Side-chain replacements in a minibinder against a deoxynucleoside kinase domain-containing protein

The target is a deoxynucleoside kinase domain-containing protein from Eubacteriales.

Target sequence: MRKQVFIINGQGGVGKDTICNCAAQYFRVRNVSSITPIVEIARFAGWDGQKTLAARRLLSQLKQAFTEFNDLSFTYCLKAYQDFLGSDDEILFLHVREPEEIERLKTAIGPDCRTLLVRRSGLSARHYGNRSDDEVESYPYDLYFDNHPPLDTLPERVRNFFEKL

Starting binder sequence: QRIDYASLSKDQFIDALEDILFNFSKKYGVLPPVEAVVALARALRPDFEDYDDILRIVKRRYLRRVRRKFGF

The two are predicted to dock like this:
């Protein structure tokens, strides 16, 4: 199978990670999140992972500072793409939430990269009170995957989805 | 590990903040911008009123440590 690169997104509760885990049953998958370095500096400070209002504010301030200064989330994802090209992995999922960052990264990687939105039929739109969550659906993704019932067919649907691309 | 930042003296807080920045730069190969250091300091010790002195000391010590280790 050819190497495939996806910038993947989805609102909270759609099962984006579940889809990636299903794909990992059939393919060698690498998952990379654009916010990992920002989360990590908070964890070095002792953050326990609870997304309190104060924690969300800190993470937002950190992301803004690093983006304006040296574009860390973007360069981290580009490095992950280069590392993926040299690896045995078959699928790279780059987890990116903000439309502007998705478009920049897609443009930088070029035609090897497609954007993928995971949705869940019947799930009401959720507003999490931050810009990233509210803007998830505003981007024109190349591909859409609907995480609909029944769950026992999901692994096969995920396999077929990625095999046919 | 949980650190009780509220119990730290100013000097102990400077040490703790320097370690956070150094460990980050060690892993990711970049220097945190001043605005990120401010955001961390304010979040960890919101009771402080003057961060400029703390940031100046942390920046000097952390940059010296990073340059020695990584040759920036």
């Amino acid at each position: 199978m050819r190497k495939q690169v996806f910038i993947i997104n989805g609102q909270g509760g759609v099962g984006k990670d579940t889809i990636c885990n299903c794909a990992a049953q059939y393919f060698r998958v690498r998952n990379v999140s654009s916010i990992t370095p920002i989360v990590e500096i908070a964890r070095f400070a002792g953050w326990d992972g609870q997304k309190t209002l104060a924690a969300r504010r800190l993470l937002s301030q950190l992301k803004q500072a690093f983006t304006e200064f040296n574009d860390l989330s973007f360069t981290y994802c580009l490095k992950a793409y280069q590392d993926f090209l040299g690896s045995d992995d078959e699928i790279l999922f780059l987890h990116v939430r903000e439309p502007e960052e998705i478009e920049r990264l897609k443009t930088a990687i070029g035609p090897d990269c497609r954007t993928l939105l995971v949705r869940r039929s019947g799930l009401s739109a959720r507003h999490y009170g931050n810009r990233s969550d509210d803007e998830v659906e505003s981007y024109p993704y190349d591909l859409y995957f609907d995480n609909h019932p029944p769950l026992d067919t999901l692994p096969e649907r995920v396999r077929n989805f990625f095999e046919k691309l | 590990q949980r650190i009780d930042y509220a119990s730290l003296s100013k000097d102990q807080f400077i040490d703790a903040l320097e370690d956070i920045l150094f460990n980050f730069s060690k892993k990711y190969g970049v220097l945190p911008p001043v605005e990120a250091v401010v955001a961390l300091a304010r979040a960890l010790r919101p009771d402080f009123e003057d961060y400029d002195d703390i940031l100046r000391i942390v920046k000097r010590r952390y940059l010296r440590r990073v340059r020695r280790k990584f040759g920036f």

All structures and binding outcomes here are computed, so read them as predictions rather than measurements.

1. With the starting binder as the template, the best design so far, what do E35I and L44I in helix 2 do? Predicted binding is much weaker. In the template, E35 grazes target A65 and L44 rests on target A45. Isoleucine branches close to the backbone and may fit these helical sites poorly, but the candidate has no reliable pose to show which replacement matters.

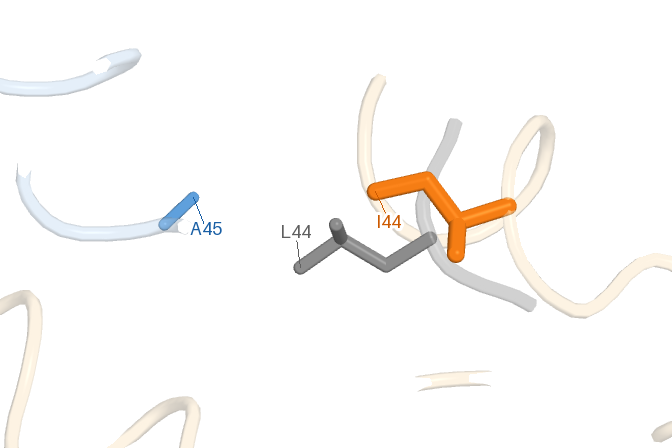
L44I overlaid on the template's pose near target A45, with the old side chain gray, the new one orange and target residues blue. In every panel, a dashed line is a polar contact in that particular model; only those that persist from model to model count as bonds in the text.

2. How does the binder fare with F24Y in helix 1 and L31I in the following loop? Computed binding goes down sharply. Binder F24 sits among target P37, I41, F44, F66 and L72, while L31 only brushes target F69 and N70. The candidate cannot be placed with confidence, but burying a tyrosine hydroxyl in such a nonpolar patch is a plausible cost.

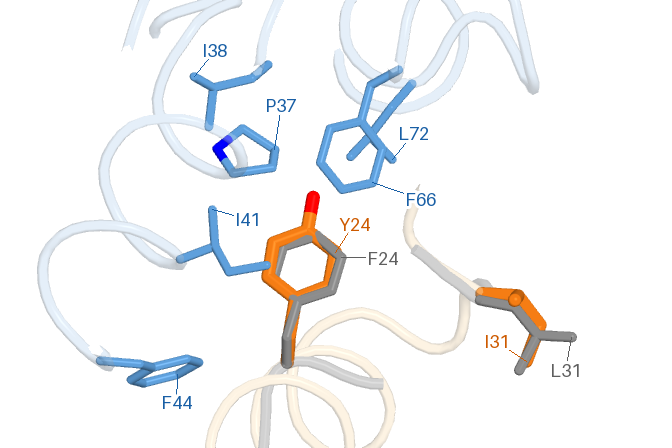
F24Y and L31I overlaid on the template's pose, with target P37, I41, F44, F66 and L72.

3. What follows from K27E and Y28N in helix 1? The predicted effect is strongly negative. Binder K27 forms a salt bridge with target E40, and Y28 hydrogen-bonds to that glutamate while lying against target P37 and Y76. A new negative charge would probably repel E40, and asparagine offers much less surface than tyrosine, so either could contribute.

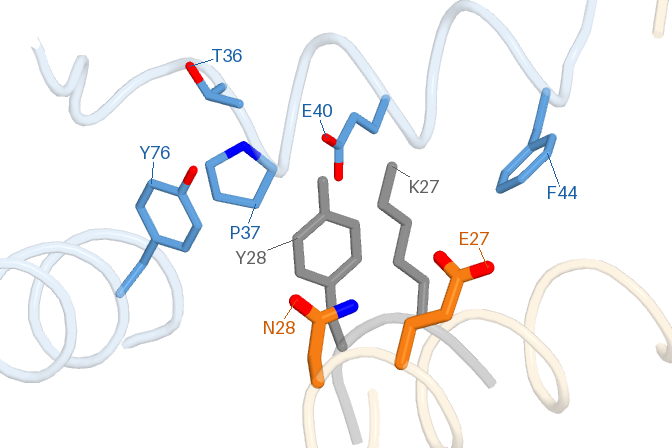
K27E and Y28N beside target P37, E40 and Y76.

4. What happens when F24W is paired with the loop replacement P32I? The candidate is predicted to bind worse. Both original residues contact target I41 and F66. The newcomers are also hydrophobic, so shape may be the difficulty: tryptophan needs more room, and isoleucine changes the loop's bulk and flexibility. No dependable pose confirms this.

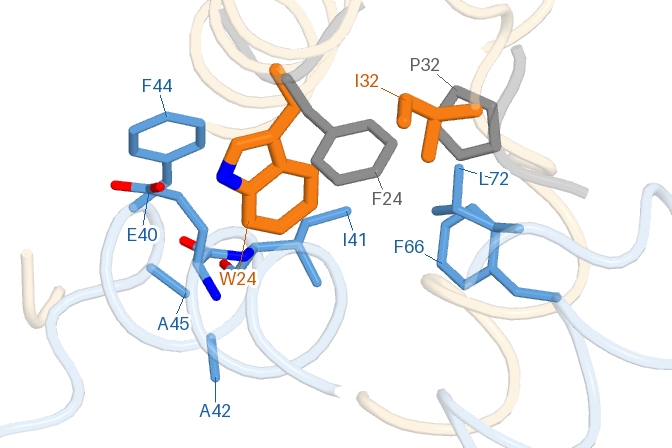
F24W and P32I overlaid on the template's pose near target I41, F44 and F66.

5. And when F24W comes with I20N, also in helix 1? This pair underperforms by a wide margin in silico. Binder I20 covers target F44 and A45, a nonpolar surface ill suited to asparagine's amide. The drop exceeds that of candidate 4, hinting that I20N carries its own cost, although F24W is never tested alone.

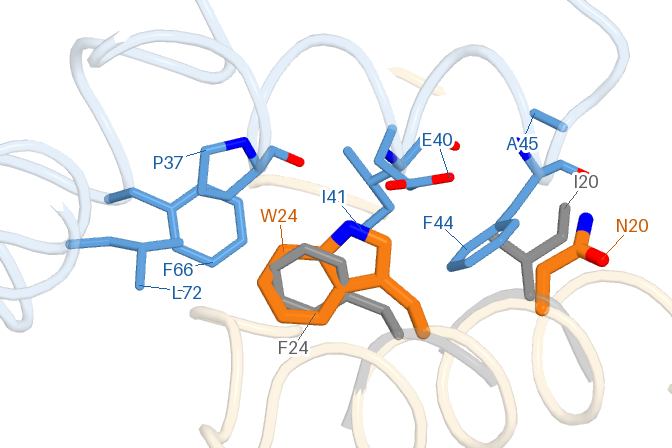
I20N and F24W overlaid on the template's pose near target I41, F44, A45 and F66.

6. What does E35Q do by itself? Predicted binding is stronger, and this candidate becomes the template. Glutamine makes only glancing contact with target A65, as glutamate does, so the contacts do not explain the gain. One possibility is that a neutral but still polar side chain is easier to accommodate at the edge of a hydrophobic interface.

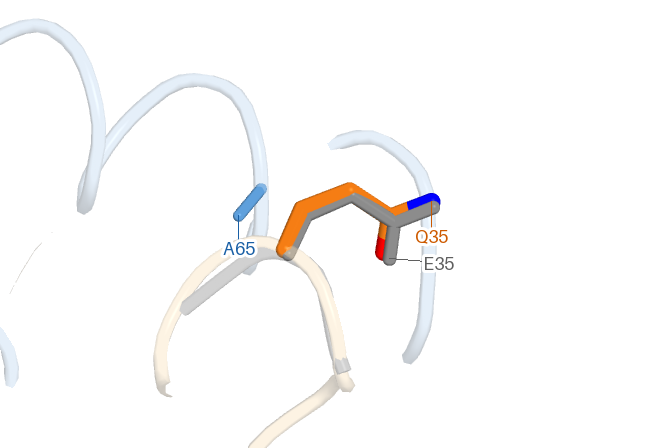
E35Q next to target A65.

7. How do N23D in helix 1 and L44F in helix 2 compare with the template? Computed binding goes down. The binder's new phenylalanine reaches beyond target A45 to G46, W47 and L58, binder I20 gains target I41, and the hydrogen bond from binder Y5 moves from the backbone of target A45 to that of F44. However, target F44 loses its packing with binder positions 23 and 24, and target Q61 loses binder A39. The added contacts apparently fail to repay those lost.

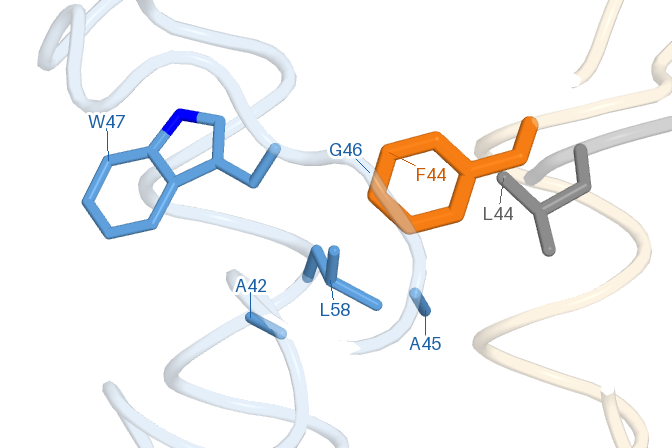
L44F among target A45, G46, W47 and L58.

8. What is the effect of N23R together with V66A in helix 3? The predicted effect is positive, and both replacements enter the template. Binder R23 keeps the contact with target F44, position 66 has no lasting target contact before or after, and binder A39 loses its packing against target Q61. Arginine's long chain and flat, cationic tip may suit an aromatic neighbor, but its contribution cannot be separated from that of V66A.

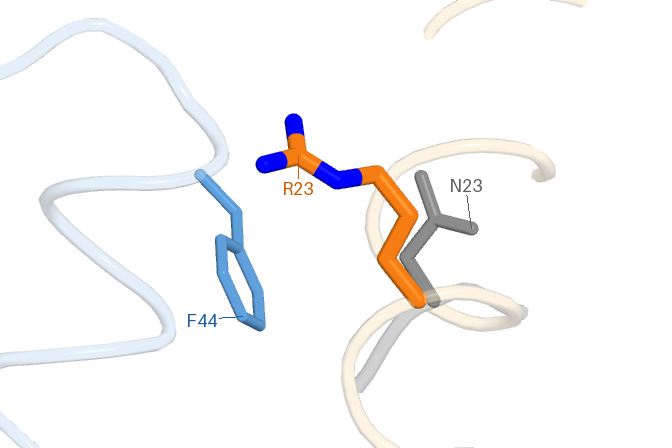
N23R beside target F44.

9. What about P32A with K59F in helix 3? The candidate is predicted to bind far better and becomes the template. Alanine retains proline's contact with target F66, and neither residue at binder position 59 steadily touches the target. Elsewhere, binder L31 settles against target F69, while binder F24 loses target L72. The loop may adjust more freely, or F59 may influence the binder's own fold; the pair leaves this open.

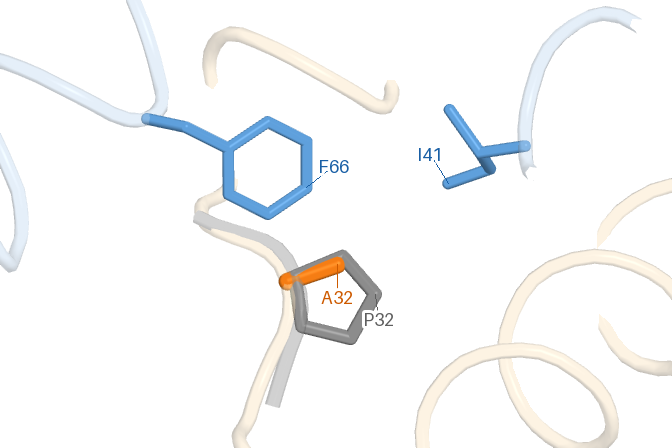
P32A with target I41 and F66.

10. How does this template respond to R23Q and K27I? Predicted binding becomes far weaker, with no trustworthy pose. Isoleucine cannot reproduce the salt bridge from binder K27 to target E40, and glutamine removes the positive charge beside target F44. As in candidate 3, loss of the lysine is a reasonable suspect, but it again comes with another change.

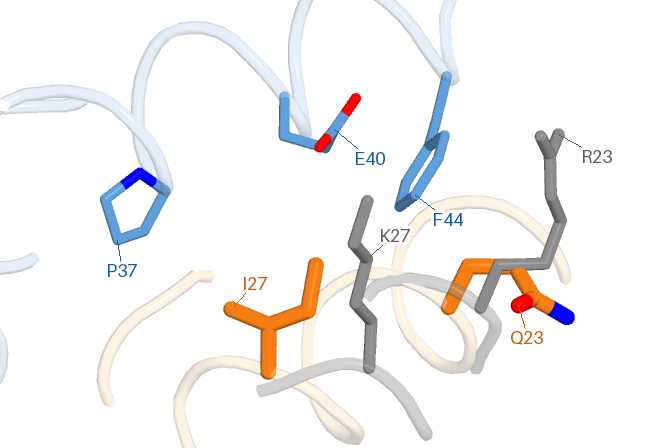
R23Q and K27I overlaid on the template's pose near target P37, E40 and F44.

11. What comes of R2K near the N-terminus and L40I in helix 2? Computed binding is about the same, so the template stays. Binder I40 keeps leucine's contact with target I41 and trades target L58 for L62. The salt bridge from binder position 2 to target D48 disappears, as does the hydrogen bond from binder Y5 to the target A45 backbone. Neither polar link seems essential, unless the new packing compensates.

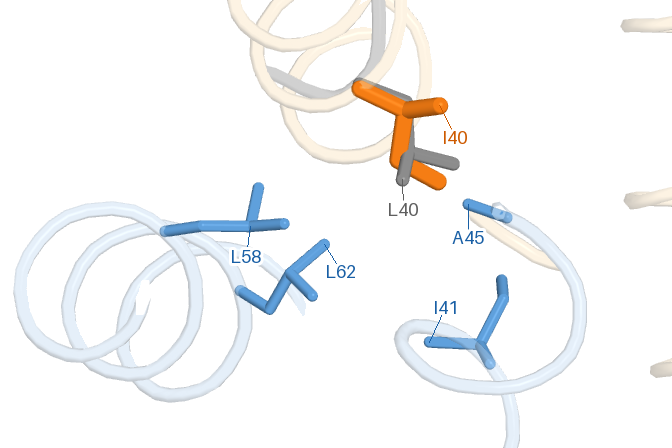
L40I among target I41, A45, L58 and L62.

12. Where do L21V in helix 1 and L31I leave the design? Predicted binding is essentially unchanged, and neither replacement is kept. Binder position 21 still skims target I41, I31 lies against target F69 as leucine does, and binder V30 regains target L72. This tolerance of L31I points toward F24Y as the problem in candidate 2, though the template has changed since then.

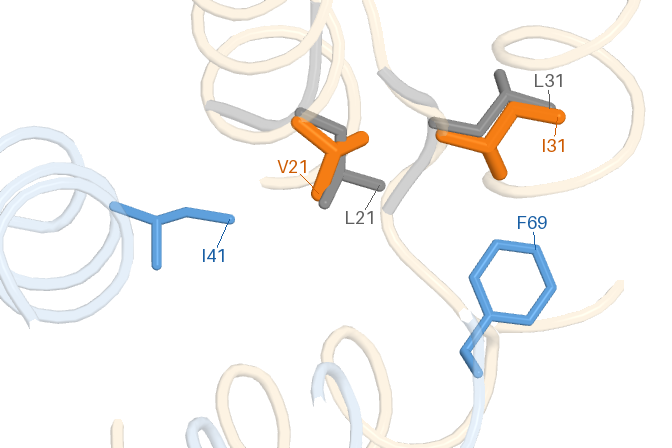
L21V and L31I with target I41 and F69.

13. What if R2N is combined with A39G in helix 2? The predicted effect is strongly negative. Asparagine cannot form the salt bridge to target D48, but candidate 11 loses that bridge without evident cost. Binder A39 lies lightly against target L58, Q61 and L62, and glycine there might destabilize the helix. Without a reliable pose, this remains an inference.

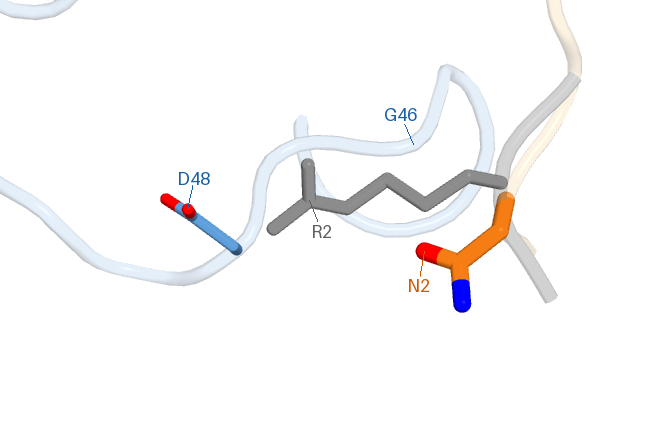
R2N overlaid on the template's pose near target G46 and D48.

14. How do L31F and Q35I perform? They underperform greatly in silico. In the template, L31 meets target F69 and Q35 now rests against target A65. A phenyl ring could crowd the loop, while isoleucine could fit helix 2 less well than glutamine. Candidate 1 also carries I35 and also falls steeply, which is suggestive without isolating it.

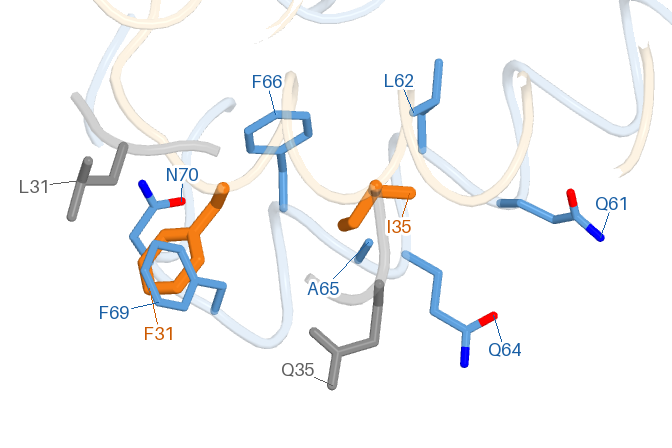
L31F and Q35I overlaid on the template's pose near target A65, F66, F69 and N70.

15. What results from Y28R with A43L in helix 2? The candidate is predicted to bind much worse. Arginine might pair with target E40, but it gives up the ring that lies against target P37 and Y76. Binder A43 already touches target L58, so leucine may be too large there. The pose is too uncertain to distinguish these explanations.

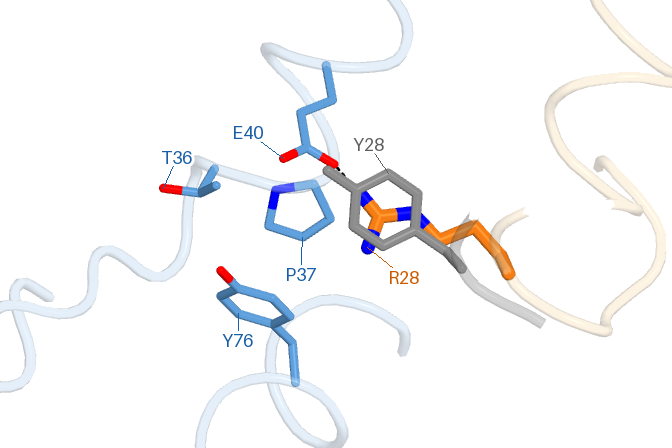
Y28R beside target T36, P37, E40 and Y76.

16. How do R23S and Y28T affect the binder? Computed binding goes far down. Both new side chains are short and probably cannot reach as well as R23 does to target F44, or Y28 to target P37, E40 and Y76. Threonine keeps a hydroxyl, but holds it much nearer the backbone than tyrosine does.

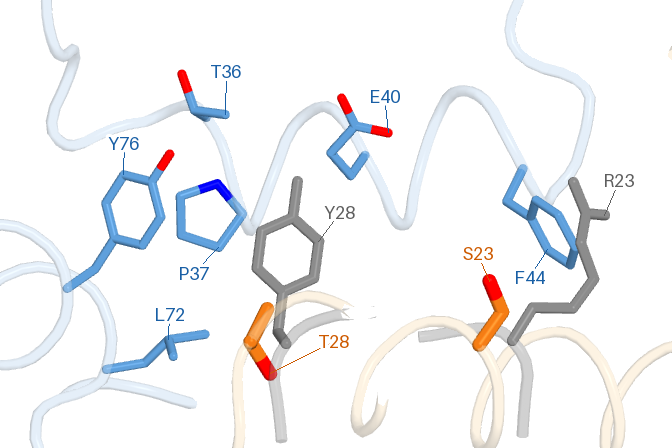
R23S and Y28T with target P37, E40, F44 and Y76.

17. What do Y5L in the N-terminal loop and I20R bring? Predicted binding is much weaker. Leucine lacks the hydroxyl that lets binder Y5 hydrogen-bond to the target A45 backbone, and arginine introduces charge where binder I20 covers target F44 and A45. Since candidate 11 tolerates losing that hydrogen bond, I20R seems the likelier cause, although Y5's packing against A45 may matter too.

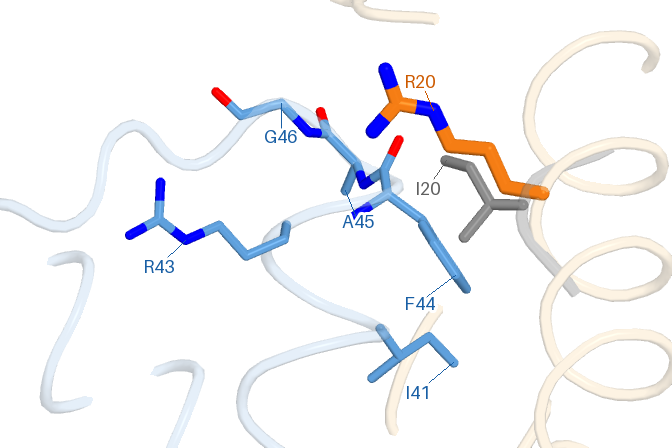
I20R overlaid on the template's pose near target I41, R43, F44 and A45.

The best design overall is candidate 9, which carries N23R, P32A, E35Q, K59F and V66A. It is predicted to bind far better than the starting binder, and its interface is modeled with confidence.

Final binder sequence: QRIDYASLSKDQFIDALEDILFRFSKKYGVLAPVQAVVALARALRPDFEDYDDILRIVFRRYLRRARRKFGF

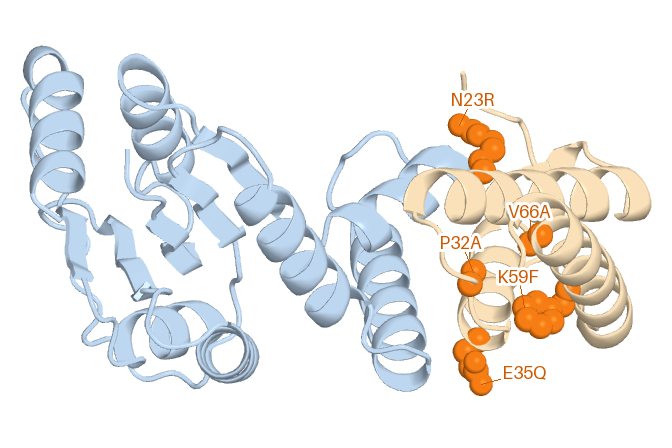
The whole final complex, with the target pale blue, the binder pale orange and side chains that differ from the start as orange spheres.

Against this target, the predictions favor closely fitted nonpolar side chains over the helical surface around target I41, F44, A45, L58 and F66. On the binder, that means isoleucine at 20, phenylalanine at 24, leucine or isoleucine at 40, leucine at 44, and small alanines at 36, 39 and 43. In the binder's loop, leucine or isoleucine at 31, followed by A32 and P33, covers target A65, F66 and F69.

At the rim, the predictions favor binder K27 and Y28 around target E40, and neutral glutamine at binder position 35, the only replacement whose benefit is isolated. Binder R23 and A32 are favored in the company of A66 and F59, respectively, which make no steady target contact. The salt bridge to target D48 appears dispensable.

The changes to avoid in the binder, all inferred from paired replacements, are polar or charged residues at 20, tyrosine or tryptophan at 24, loss of the charge at 27 or the ring at 28, isoleucine at 35, and glycine at 39.